# A nanobody against the U-box domain of a rice protein

The surface this nanobody covers is one face of a helix and the loops beside it, on the U-box domain of U-box domain-containing protein 12 from Oryza sativa subsp. japonica. All structures and binding effects described here are computed, not measured.

Target sequence: IIPDEFRCPISLELMQDPVIVSSGQTYERSCIQKWLDSGHKTCPKTQQPLSHTSLTPNFVLKSLISQWCEANGIE

Starting nanobody: QVQLVETGGGLVQPGGSLRLSCTASGFTFSRYAMNWVRQAPGKGLEWLSGIYAEFGTIYYADSVKGRFTISRDNAKNTLYLQMNSLQPDDTAVYFCAKNDGGLLDPHSRLKDMDYWGQGTQVTVSS

Numbering runs sequentially along each chain, not by an antibody scheme. At the start, the binder's framework meets the target around Trp35, Ser38, His40, Pro44 and Gln47, while its CDR3 loop reaches Ile10, Glu13, Lys34 and Ser38. Each step mutates the current lead, the best design so far, and is judged against it.

## 1. Y115Q

In CDR3, binder Tyr115 rests against target Ser38 and hydrogen-bonds to its backbone. Does Y115Q compromise binding?

Yes, predicted binding is compromised, and the starting design stays. The variant cannot be placed reliably on the target, so its contacts are unknown. Glutamine may lack the broad packing surface the ring provides.

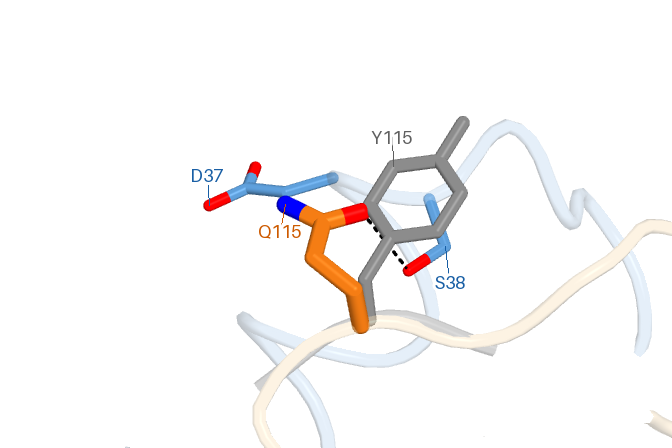
Y115Q with target Asp37 and Ser38, showing the old side chain in gray, the new one in orange and target residues in blue. Here and below, any dashes link polar atoms that lie close in one sampled model; some don't hold up in repeat predictions, and the text doesn't count them.

## 2. Y52E and S108R

Binder Tyr52, in CDR2, has no stable contact with the target, while Ser108, in CDR3, hydrogen-bonds to target Glu13. Is binding diminished with Y52E and S108R?

No, it is predicted to be greatly enhanced, and this variant becomes the current lead. Arg108 lies against Glu13 and forms a salt bridge with it, while Glu52 stays unengaged. The charge pairing is the likelier cause, though the two mutations are not tested separately.

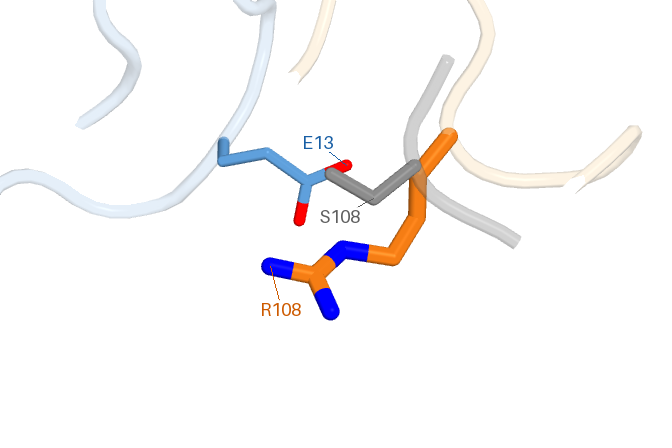
S108R with target Glu13.

## 3. L110S and Y115L

In the current lead's CDR3, Leu110 sits against target Ile10, Ser11 and Leu12, and Tyr115 against Ser38. Is L110S with Y115L beneficial, detrimental or neutral?

Strongly detrimental, by prediction, so both are dropped. No dependable bound arrangement emerges. Losing a hydrophobic side chain and an aromatic ring together plausibly weakens separate parts of the interface.

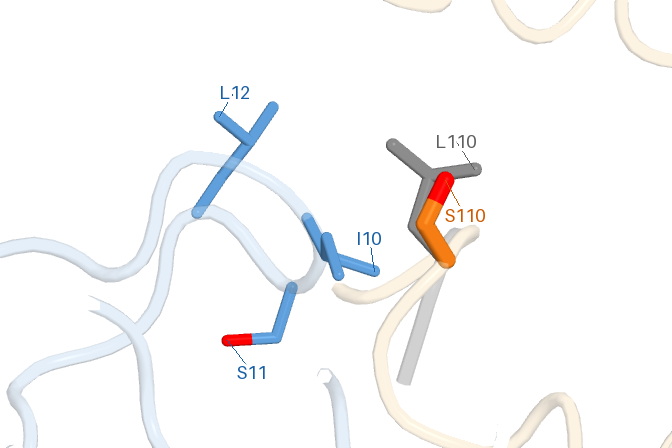
L110S with target Ile10, Ser11 and Leu12.

## 4. K111R and M113I

Also in CDR3, Lys111 leans on target Glu13, and Met113 grazes target Lys34. Does the variant with K111R and M113I hold on more tightly?

Seemingly yes: predicted binding improves, and both mutations are kept. Arg111 only brushes target Ser11, Glu13 and Cys31, Ile113 still grazes Lys34, and binder Leu110 loses its packing against Ser11 and Leu12. These contacts do not explain the gain.

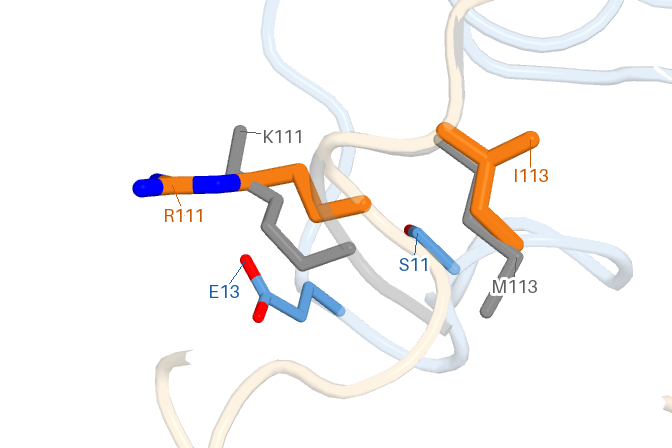
K111R and M113I with target Ser11 and Glu13.

## 5. L110M

Binder Leu110 now rests on target Ile10. Is binding compromised by L110M?

It isn't; the mutation slightly strengthens predicted binding and is carried forward. Met110 keeps the Ile10 contact, and binder framework Leu45 gains one with target Pro44. Methionine is hydrophobic but unbranched, so it may settle against this loop a little more easily.

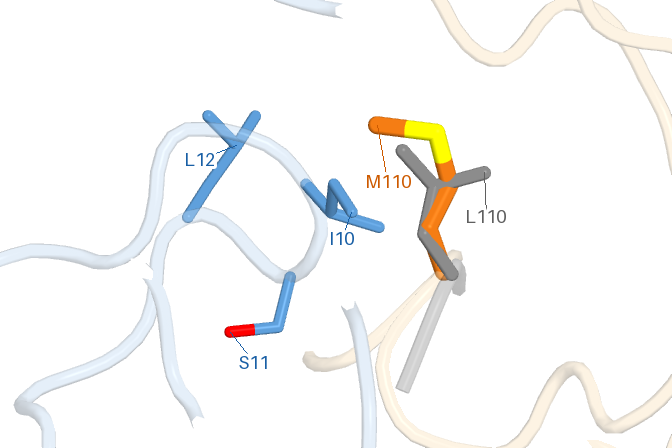
L110M with target Ile10, Ser11 and Leu12.

## 6. T57N and H107R

Thr57, in CDR2, makes no lasting target contact, and His107, in CDR3, just skims target Glu13. Do T57N and H107R diminish binding?

No, computed binding is about the same, and the current lead stays. Neither new side chain engages the target steadily, which suggests that a positive charge adds little unless it can reach a partner.

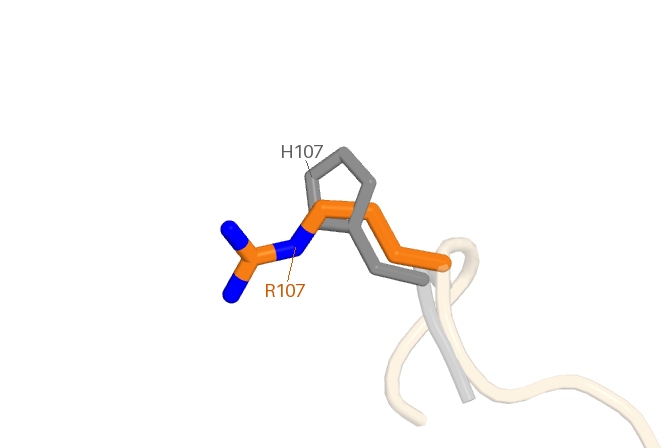
H107R, with no target residue close enough to draw.

## 7. H107R and D112E

Binder His107 skims target Glu13, while Asp112, also in CDR3, has no regular partner on the target. Which label fits H107R with D112E: beneficial, detrimental or neutral?

Neutral in the prediction, and neither is kept. Arg107 only brushes Glu13, and Glu112 remains unengaged. Elsewhere, binder Arg111 gains a salt bridge to target Glu28, while binder Leu45 loses its packing against Trp35 and Pro44. These shifts may cancel out.

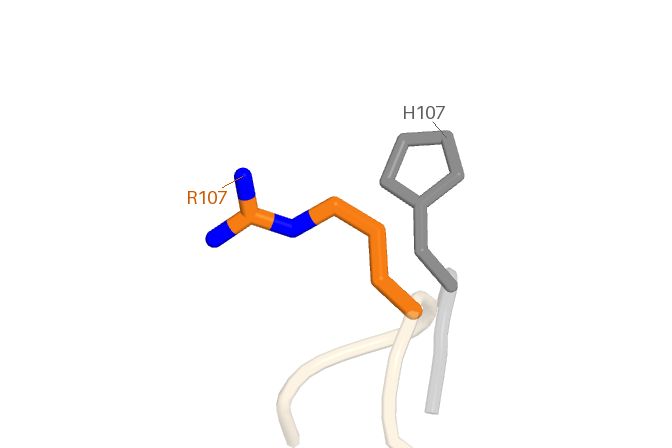
H107R, with no target residue within drawing range.

## 8. R108Y and M110Y

Binder Arg108 forms a salt bridge with target Glu13, and Met110 lies against Ile10. Do R108Y and M110Y give a tighter hold?

Seemingly not; the modelled grip loosens, and the pair is set aside. Tyr108 touches Glu13 without pairing charges, Tyr110 spreads over target Ile10, Ser11 and Leu12, and binder Leu45 leaves Pro44. Wider coverage of the loop apparently does not make up for what is lost.

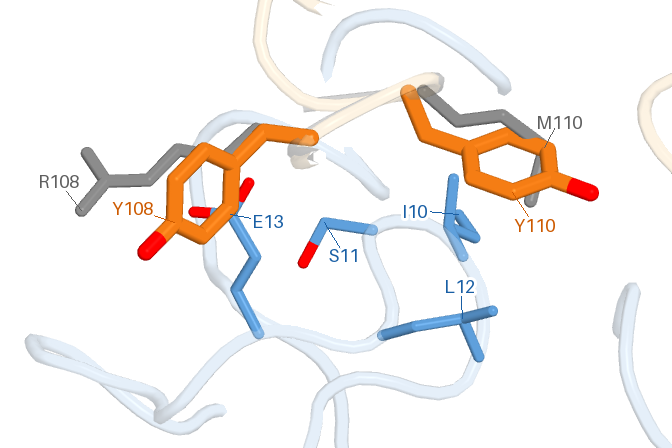
M110Y and R108Y with target Ile10, Ser11, Leu12 and Glu13.

## 9. I113Y and Y115N

Binder Ile113 lightly touches target Lys34, and Tyr115 rests on Ser38. Do I113Y and Y115N compromise binding?

Yes, predicted binding is severely compromised, and the current lead stands. Tyr113 merely grazes Lys34, and Asn115 hardly reaches Ser38. Binder Met110 and Asp114 also lose their packing against Ile10 and Lys34, respectively. Tyr115 may help support the shape of CDR3, though added bulk at 113 could also disturb it.

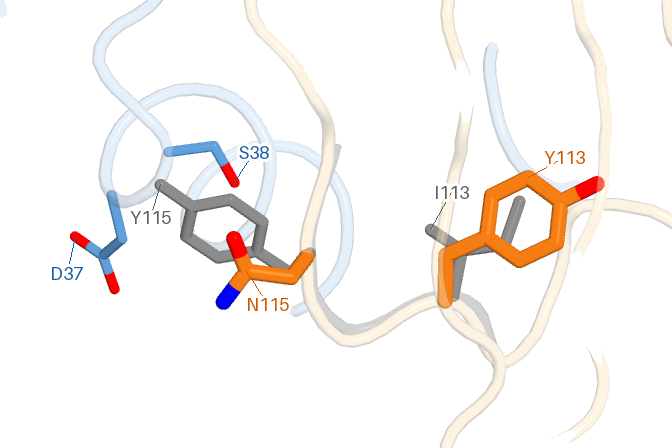
Y115N and I113Y with target Asp37 and Ser38.

## 10. L103G and R111K

In the current lead's CDR3, Leu103 has no persistent target contact, while Arg111 now lies against target Glu13. Is binding diminished with L103G and R111K?

Yes, slightly, according to the prediction, so neither is retained. Lys111 packs against target Ser11 and Glu13, leaving no obvious explanation in the contacts. Arginine's broader charged group may suit this spot better, or glycine may loosen the loop.

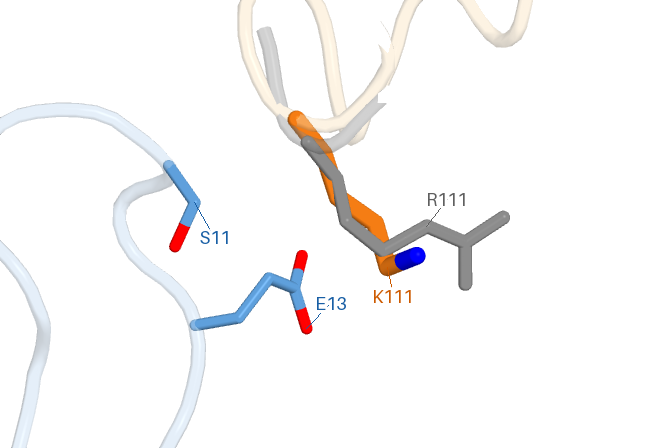
R111K with target Ser11 and Glu13.

## 11. R108N and Y115R

Binder Arg108 pairs with target Glu13, and Tyr115 sits against Ser38. Are R108N and Y115R together beneficial, detrimental or neutral?

Detrimental to computed binding, so the current lead remains. Asn108 packs against Glu13 and hydrogen-bonds to it and to the target's Ser11 backbone. Arg115 rests on Ser38 and hydrogen-bonds to the backbone of target Asp37. These bonds appear to be a poor trade for a salt bridge and an aromatic ring.

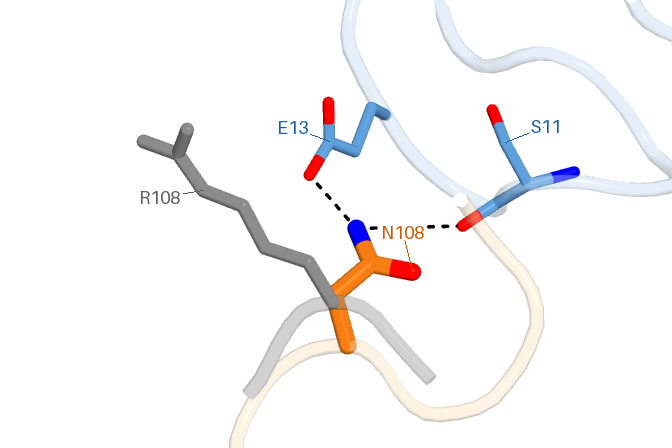
R108N with target Ser11 and Glu13.

## 12. A53G and F55R

Neither Ala53 nor Phe55, both in CDR2, consistently touches the target. Does the variant with A53G and F55R hold on more tightly?

Seemingly not; its predicted grip stays similar, and it is not adopted. Both new residues remain off the interface, which probably explains the indifference. Binder Leu45 and Met110 lose their respective contacts with Pro44 and Ile10, so not every shift in contacts carries a cost.

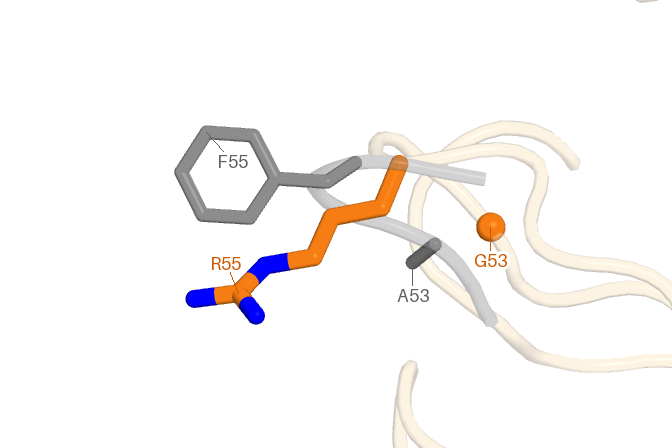
A53G and F55R, with no target residue near enough to show.

## 13. M110L and R111K

Binder Met110 lies on target Ile10, and Arg111 on Glu13. Does returning to the starting residues, with M110L and R111K, compromise binding?

Yes, binding is expected to suffer, and the current lead is unchanged. Leu110 still meets Ile10, but Lys111 rests on target Ser11 instead of Glu13, and binder Leu45 loses Pro44. Together with steps 4, 5 and 10, this suggests that methionine and arginine fit this loop better.

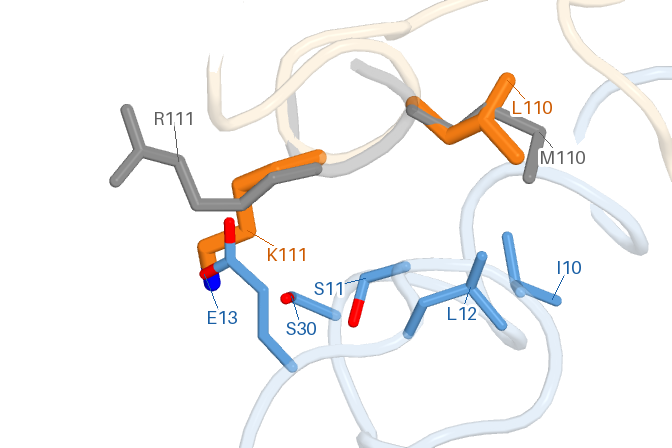
R111K and M110L with target Ile10, Ser11, Leu12, Glu13 and Ser30.

## 14. R108H and D114W

In CDR3, Arg108 makes its salt bridge to target Glu13, and Asp114 leans on target Lys34. Is binding diminished with R108H and D114W?

No, predicted binding is essentially undiminished, though the current lead keeps its place. His108 packs against Glu13 and hydrogen-bonds to it, Trp114 lies on Lys34, and binder Leu45 loses Pro44. Histidine may be an adequate partner for Glu13, or tryptophan's packing may offset the missing salt bridge.

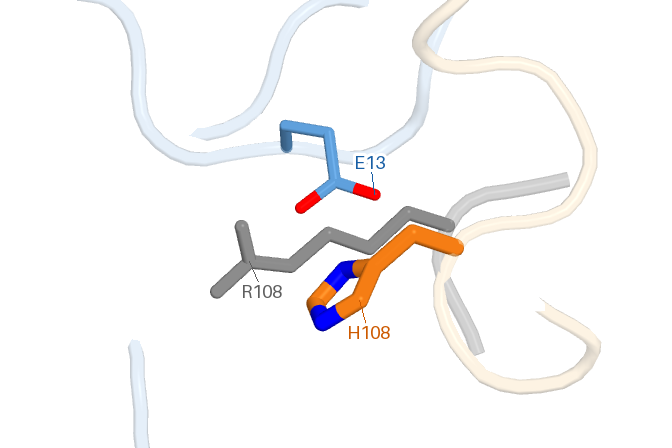
R108H with target Glu13.

## The resulting design

The best design overall comes from step 5 and carries Y52E, S108R, L110M, K111R and M113I. Its predicted binding is far better than the start's, with moderate confidence in the modelled interface.

Final sequence: QVQLVETGGGLVQPGGSLRLSCTASGFTFSRYAMNWVRQAPGKGLEWLSGIEAEFGTIYYADSVKGRFTISRDNAKNTLYLQMNSLQPDDTAVYFCAKNDGGLLDPHRRMRDIDYWGQGTQVTVSS

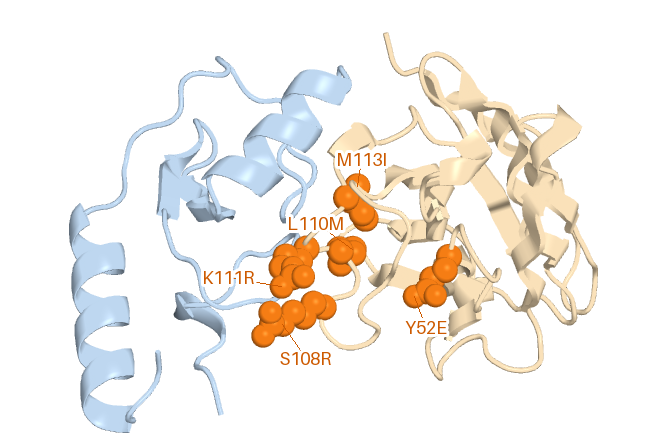
The whole final complex, with the target in pale blue, the binder in pale orange and the side chains that differ from the start as orange spheres.

## What does this target want from a binder?

The predictions favor an interface shared between framework and CDR3. Binder Leu45, Phe95 and Trp116 provide hydrophobic packing around target Trp35, while Gln39, Ala40, Lys43, Trp116 and Gly117 add hydrogen bonds, mostly through their backbones. No step tests these positions.

In CDR3, they favor arginine at 108 and 111 beside target Glu13, a flexible hydrophobic methionine at 110 against Ile10, and tyrosine at 115 against Ser38. Only 110 and 115 are tested alone, and histidine at 108 is tolerated alongside tryptophan at 114.

They argue against replacing Tyr115, since every variant lacking it fares worse, and against assuming that extra hydrogen bonds or wider packing mean a better design. Mutations confined to positions with little or no target contact mostly leave predicted binding where it is.